Side-chain changes in a nanobody designed against a hydrolase

Target hydrolase sequence: MIIAVDFDGTLHTGQWPTIGATTPYAVEVMNKLKADGHYLVIWTCRAGDQLTEAINWLQEKGIPFNRINDNHPESVAKYGGNARKVYADLYIDDKQVGGLPPWRDIYEMLGHEEK

Starting nanobody (VHH) sequence: QVQLVESGGGLVQAGGSLRLSCAASGAVSRLINTTWFRQAPGKEREFVAAVRASNGKTTYLPSVKGRFTISRDNAKNTVYLQMSSLKPEDTAVYYCGGVAYTGDDYYSVEQYWGQGTQVTVSS

The site comprised a helical face of the target from L51 to E60, the loop from F65 to D70, and nearby N31, A47 and G48. The nanobody's CDR3 ran along the loop, while CDR1, CDR2 and some framework residues faced the helix. Numbering is sequential along each chain and follows no antibody scheme.

All structures and binding outcomes here were computed, and none was measured. Each candidate was made from and compared with the reference, the best design up to that point.

Candidate 1 changed T to H at position 35 in CDR1 and T to S at position 59 in CDR2. T35 had hydrogen-bonded to target Q59, and T59 had rested against target E60. The candidate scored level with the reference and was not kept. H35 retained the bond to Q59 and S59 formed one to E60, so the new side chains seemed to fill much the same roles.

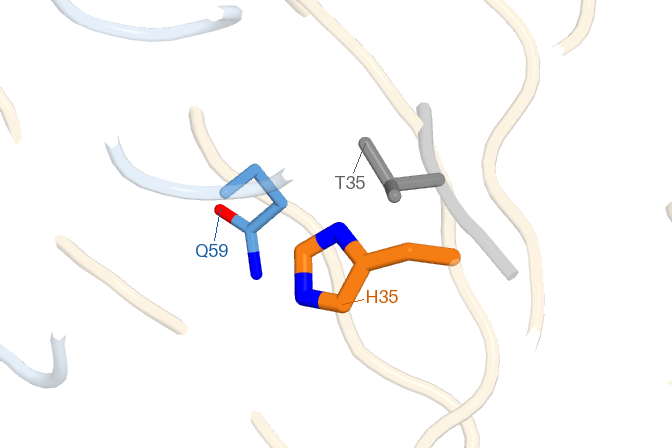
T to H at position 35 near target Q59, with the old side chain gray, the new one orange and target residues blue. Only one of the repeated predictions is pictured each time, with dashes for its possible hydrogen bonds; only those that persist from model to model count as bonds in the text.

Candidate 2 changed R to N at position 52 in CDR2 and S to D at position 108 in CDR3. R52 had grazed target E53 and N56, while S108 had touched target D70 and hydrogen-bonded to the backbone of N69. It scored far below the reference, and its placement on the target was uncertain. Both changes made the binder more negative near acidic target residues, a plausible cause.

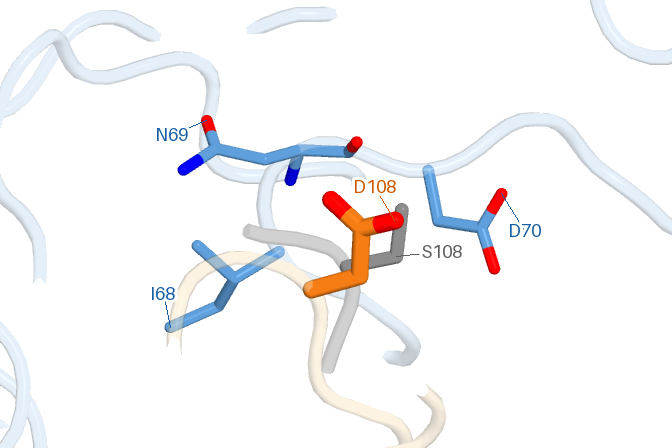
S to D at position 108, with target I68, N69 and D70.

Candidate 3 changed Y to W at position 101 in CDR3, where the tyrosine had lain against target L51. It was predicted to bind more tightly and became the reference. W101 met the same leucine, and its larger ring probably covered that nonpolar side chain better.

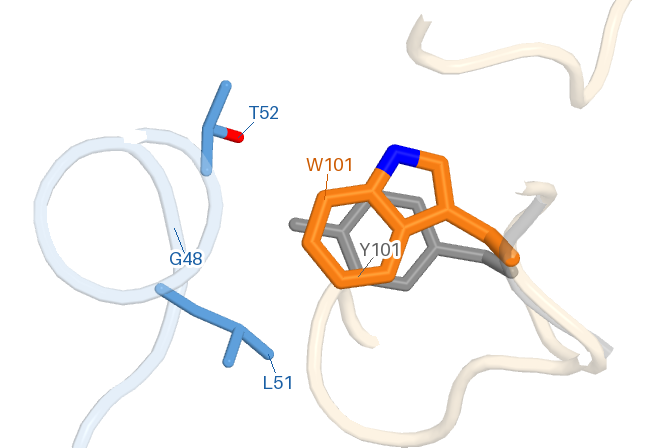
Y to W at position 101, with target G48, L51 and T52.

Candidate 4 changed I to V at position 32 in CDR1, T to K at position 35 and S to V at position 108. I32 had contacted target T52, and T35 and S108 had hydrogen-bonded to target Q59 and N69, respectively. This was a much poorer predicted binder, with no reliable model of the complex. Losing two hydroxyl groups or fitting in a long lysine may have hurt, but the effects could not be separated.

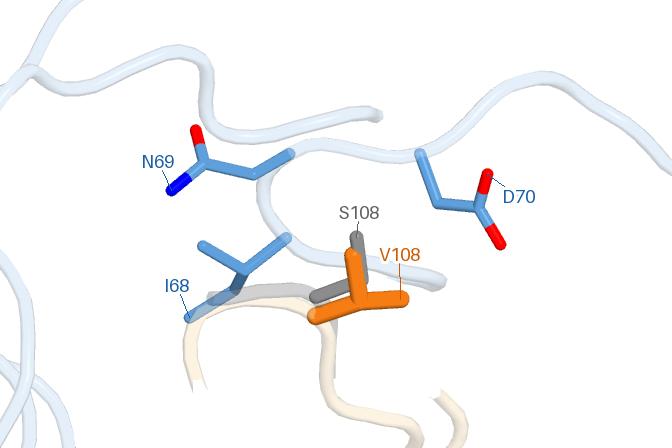
S to V at position 108, with target I68, N69 and D70.

Candidate 5 changed V to T at position 28, R to Y at position 52 and W to Y at position 101. V28 had no consistent target contact, R52 had brushed target N56, and W101 had covered target L51. The candidate scored below the reference. T28 stayed clear and Y52 hydrogen-bonded to N56, but Y101 only skimmed target T52. Giving up the tryptophan was the likeliest cost, in line with candidate 3.

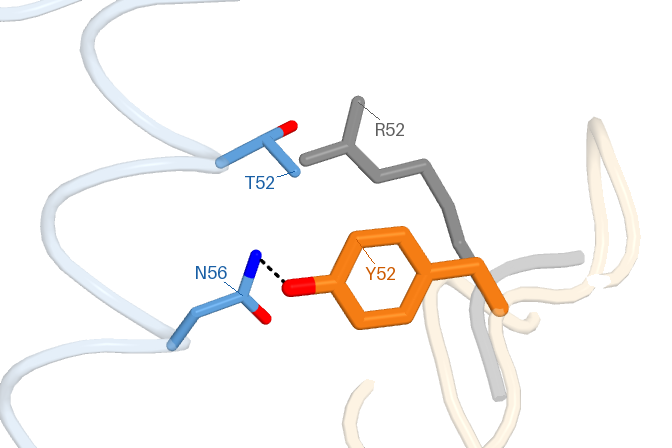
R to Y at position 52, with target T52 and N56.

Candidate 6 changed T to I at position 35, W to N at position 101 and E to Y at position 110 in CDR3. The old residues had supplied a hydrogen bond to target Q59, contact with L51 and a salt bridge to R67, respectively. Predicted binding was far weaker, and no dependable arrangement emerged. Removing polar, nonpolar and charged partners together was presumably too much.

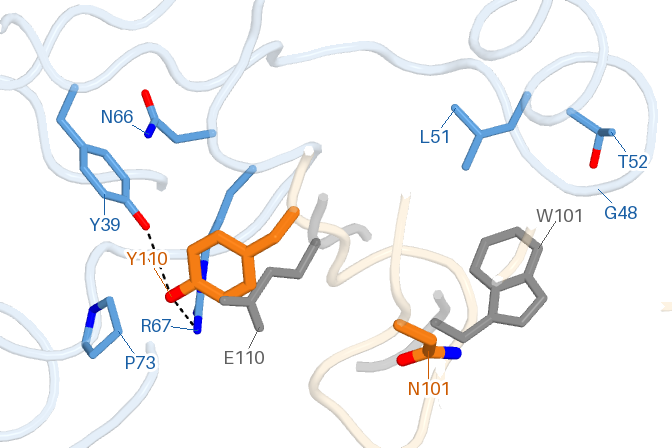
E to Y at position 110 and W to N at position 101, with target residues including L51, T52, N66 and R67.

Candidate 7 changed I to D at position 32, which had sat against target T52. It scored far below the reference. D32 hardly reached T52, and a carboxylate was probably costly to shield from water where a nonpolar side chain had fitted.

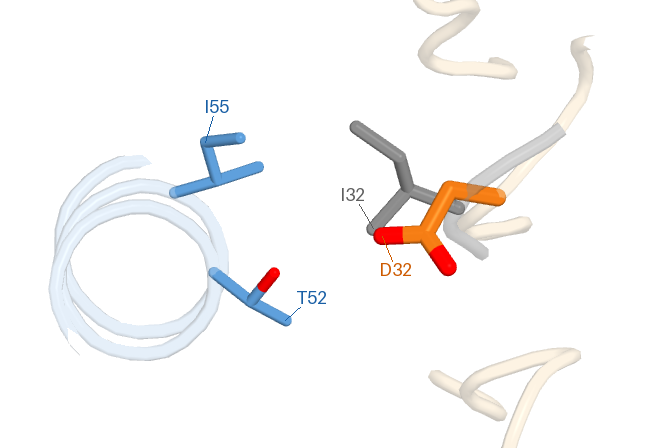
I to D at position 32, with target T52 and I55.

Candidate 8 changed N to S at position 33 in CDR1 and T to V at position 102 in CDR3. N33 had hydrogen-bonded to target N56 and Q59, and T102 to target D70. The result was a poorer predicted binder. Both new residues made only faint contact, and binder I32 and F37 lost theirs, although Q111 gained a bond to target Q59. Serine was probably too short to replace the amide, and valine had no hydroxyl to offer D70.

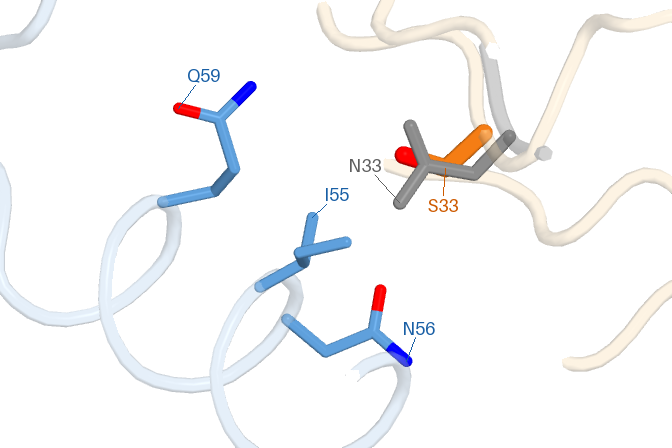
N to S at position 33, with target I55, N56 and Q59.

Candidate 9 changed V to I at position 99 in CDR3, where the valine had contacted target I55. It was predicted to bind much more weakly and could not be placed with confidence. That one extra methylene group did this suggested very little spare room.

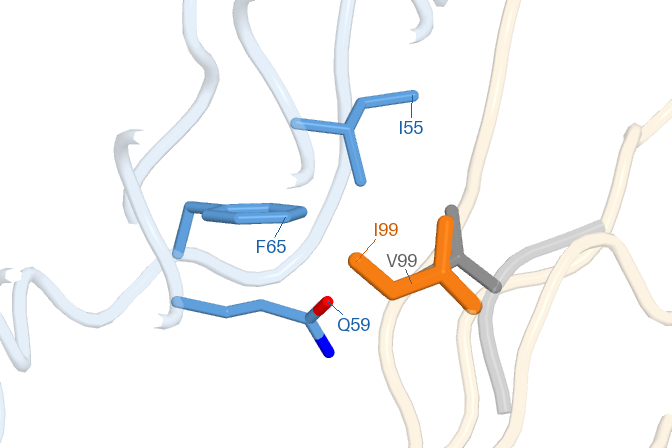
V to I at position 99, with target I55, Q59 and F65.

Candidate 10 changed V to S at position 99 and Y to G at position 106, both in CDR3. V99 had met target I55, and Y106 had only just reached target G48. It scored above the reference and replaced it. S99 hydrogen-bonded to target Q59, and G106 made a backbone-to-backbone bond with G48. Binder I32 moved from target T52 to I55, W101 also reached I55, and R52 formed a salt bridge with target E60, while N33 and T35 lost their bonds to Q59. Smaller residues may have let the surfaces settle closer, though neither change was tried alone.

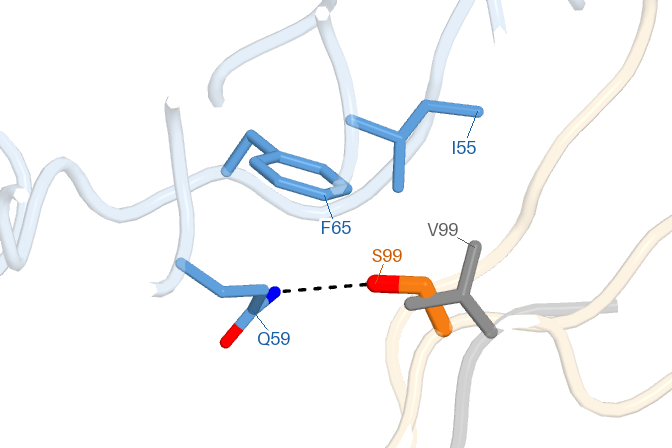
V to S at position 99, with target I55, Q59 and F65.

Candidate 11 changed I to R at position 32, G to S at position 106 and V to R at position 109 in CDR3. I32 and V109 had both contacted target I55. V109 had also touched target I68 and bonded to its backbone, as G106 had bonded to that of G48. The candidate scored far below the reference, with no trustworthy binding geometry. Long, charged arginines were probably ill suited to this nonpolar patch.

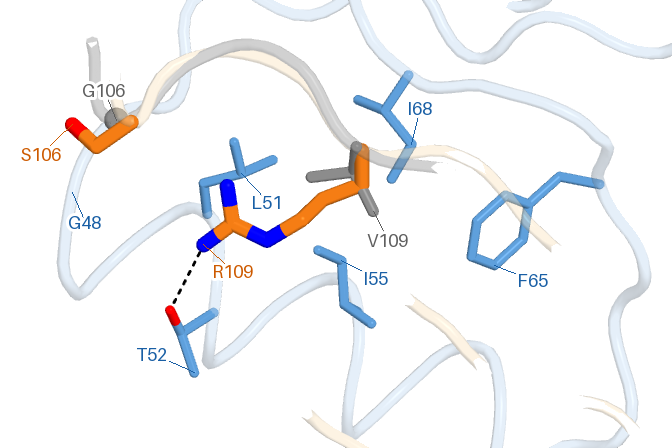
V to R at position 109 and G to S at position 106, with target residues including G48, I55 and I68.

Candidate 12 changed S to N at position 99 and G to L at position 106, which had hydrogen-bonded to target Q59 and G48, respectively. It was predicted to bind more weakly. Both bonds survived and N99 touched target I55, but W101 left I55 and R52 lost its bridge to target E60. Despite contacts gained elsewhere, the added bulk may have disturbed the fit.

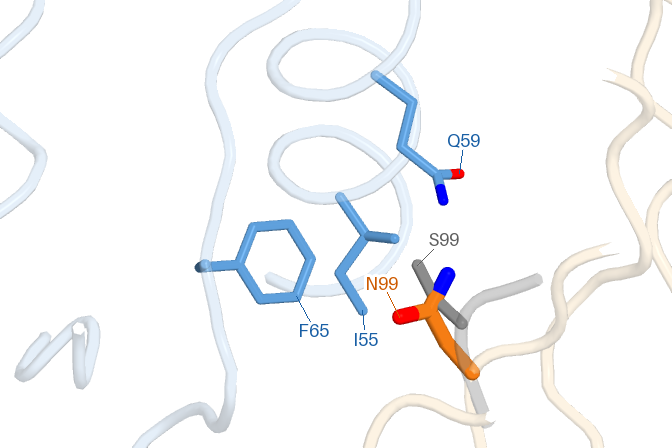
S to N at position 99, with target I55, Q59 and F65.

Candidate 13 changed S to G at position 99 and E to Q at position 110, where S99 had bonded to target Q59 and E110 had paired with target R67. It was a poorer predicted binder. G99 scarcely met Q59, though binder N33 and T35 bonded to it again, and Q110 held R67 through a neutral hydrogen bond. The R52 bridge and the W101 contact with target I55 also went. Loss of the hydroxyl, the charge or both could explain the decline.

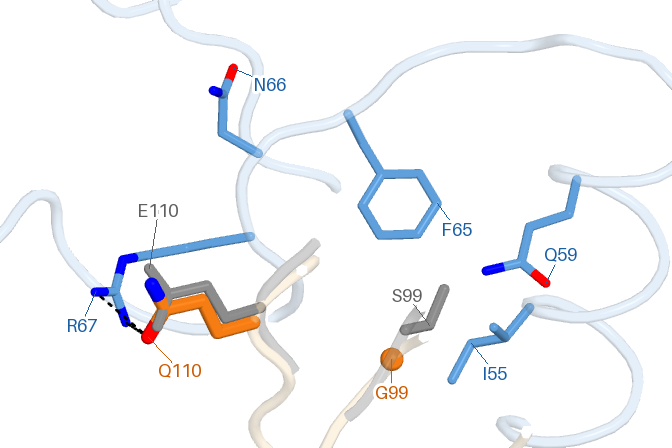
E to Q at position 110 and S to G at position 99, with target residues including Q59 and R67.

Candidate 14 changed T to I at position 102 and S to K at position 108. T102 had lightly touched target R67 and D70, and S108 had contacted D70 and bonded to the N69 backbone. Predicted binding was about the same, and the reference stayed. I102 lay against R67 and D70, while K108 touched D70 without a salt bridge and lacked the bond to N69. Gains and losses may have cancelled.

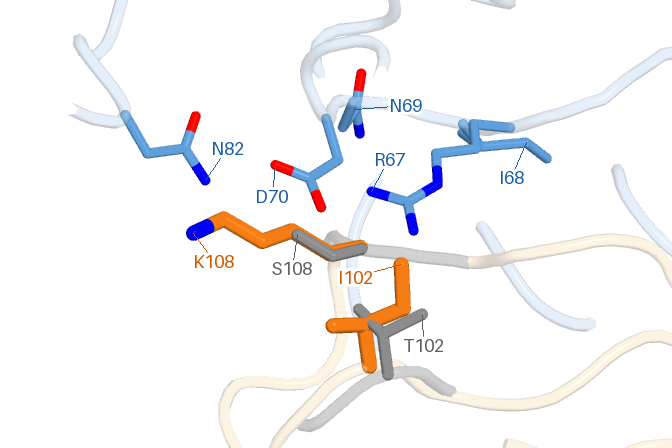
S to K at position 108 and T to I at position 102, with target residues including R67, N69 and D70.

Candidate 15 changed Q to L at position 111 in CDR3. Q111 had hydrogen-bonded to target Q59, touched F65 and N66, and paired backbones with N66. The candidate scored far below the reference. L111 kept only F65, and the R52 bridge and the W101 contact with target I55 disappeared. Since leucine can make the same backbone bond, its loss suggested that the branched side chain had displaced the loop in this setting.

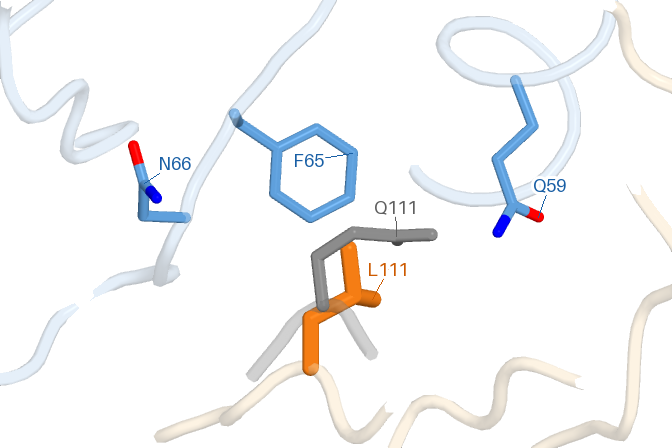
Q to L at position 111, with target Q59, F65 and N66.

Candidate 16 changed R to D at position 52, where the arginine had touched target N56 and formed the salt bridge with E60. Weaker binding was predicted. D52 hydrogen-bonded to N56, and binder F37 and T102 gained contacts, but these apparently did not make up for reversing the charge beside an acidic helix face.

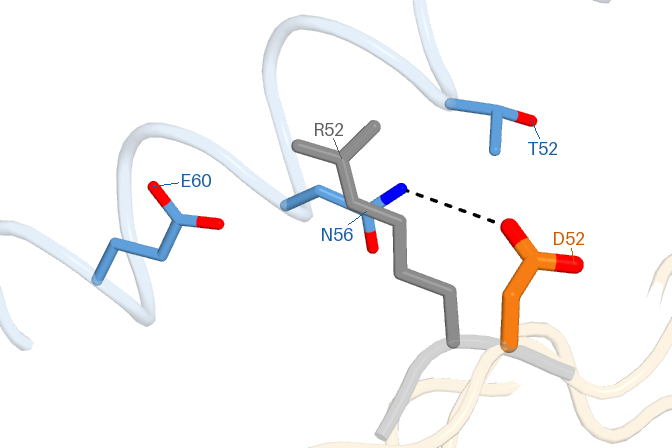
R to D at position 52, with target T52, N56 and E60.

Candidate 17 changed R to L at position 52, S to T at position 99 and S to D at position 108. The old residues had engaged target N56 and E60, Q59, and N69 and D70, respectively. It was a far poorer predicted binder. L52 made only glancing contact, and D108 put a negative charge beside D70. T99 kept the bond to Q59 and touched target I55, which I32 and W101 both left. Unfavorable charge and crowding may each have contributed.

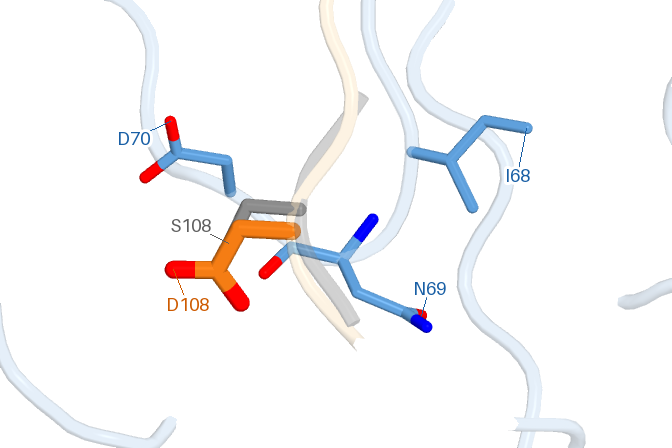
S to D at position 108, with target I68, N69 and D70.

Candidate 18 changed I to L at position 32, G to S at position 106 and Y to W at position 107 in CDR3. I32 had touched target I55, G106 had bonded to G48, and Y107 had lain against N69 and bonded to it through the backbone. It scored below the reference. L32 and W107 still touched their partners, and T35 gained contacts, but positions 106, 107, 108 and 111 all lost hydrogen bonds involving backbone. CDR3 had probably slipped along the target.

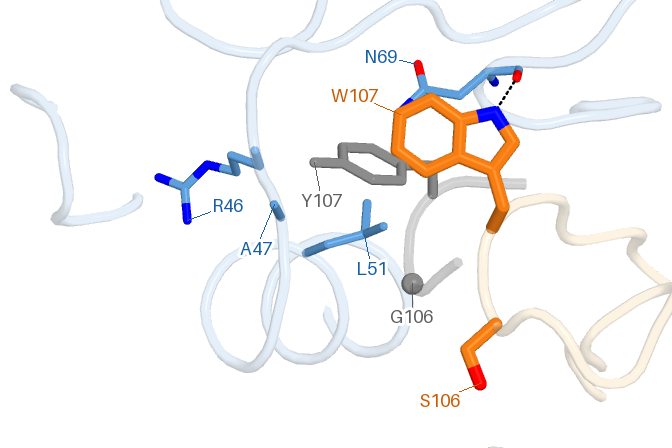
Y to W at position 107 and G to S at position 106, with target R46, A47, L51 and N69.

Candidate 19 changed A to S at position 53 in CDR2, V to A at position 109 and Q to L at position 111. A53 had no regular target contact, V109 had met target I55 and I68, and Q111 had engaged target Q59, F65 and N66. It was predicted to bind more tightly and became the reference. S53 stayed clear, A109 kept its contact and backbone bond with I68, and L111 lay against F65 while retaining the N66 backbone bond lost in candidate 15. Binder N33 and F37 regained target Q59, although I32 and W101 left I55 and S108 lost its bond to N69. The smaller alanine may have made room for the leucine, but no variant isolated that effect.

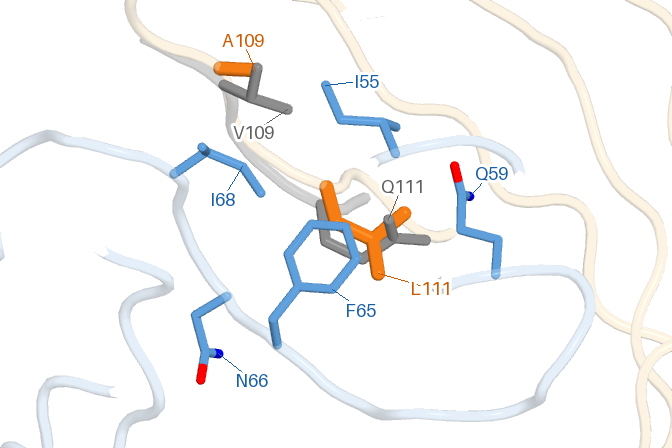
V to A at position 109 and Q to L at position 111, with target I55, Q59, F65, N66 and I68.

Candidate 19 was the best design overall. It carried S53, S99, W101, G106, A109 and L111, scored far above the starting nanobody and had a confidently modelled interface.

Final nanobody sequence: QVQLVESGGGLVQAGGSLRLSCAASGAVSRLINTTWFRQAPGKEREFVAAVRSSNGKTTYLPSVKGRFTISRDNAKNTVYLQMSSLKPEDTAVYYCGGSAWTGDDGYSAELYWGQGTQVTVSS

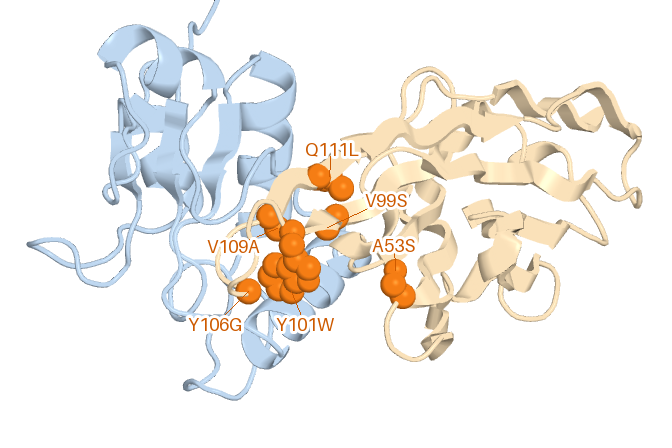
The whole final complex, with the target pale blue, the binder pale orange and side chains that differ from the start as orange spheres.

The predictions favored a CDR3 held to the target by backbone hydrogen bonds, from binder positions 106, 107, 109 and 111 to target G48, N69, I68 and N66. Along it they favored tryptophan at 101 over target L51, glutamate at 110 opposite R67, a small serine at 99 bonding to Q59, and glycine at 106. Leucine at 111, against target F65, was favored only alongside alanine at 109 and serine at 53. Facing the helix, the preferred residues were asparagine at 33 for target N56 and Q59, a nonpolar side chain at 32, and arginine at 52, which paired with target E60 or, in the final model, E53. Several of these preferences rested on combined changes.

The predictions disfavored negative charge at binder positions 32, 52 and 108, arginines near target I55 and I68, and anything larger than serine at 99. Keeping the CDR3 backbone paired with the target appeared to matter more than adding side-chain contacts.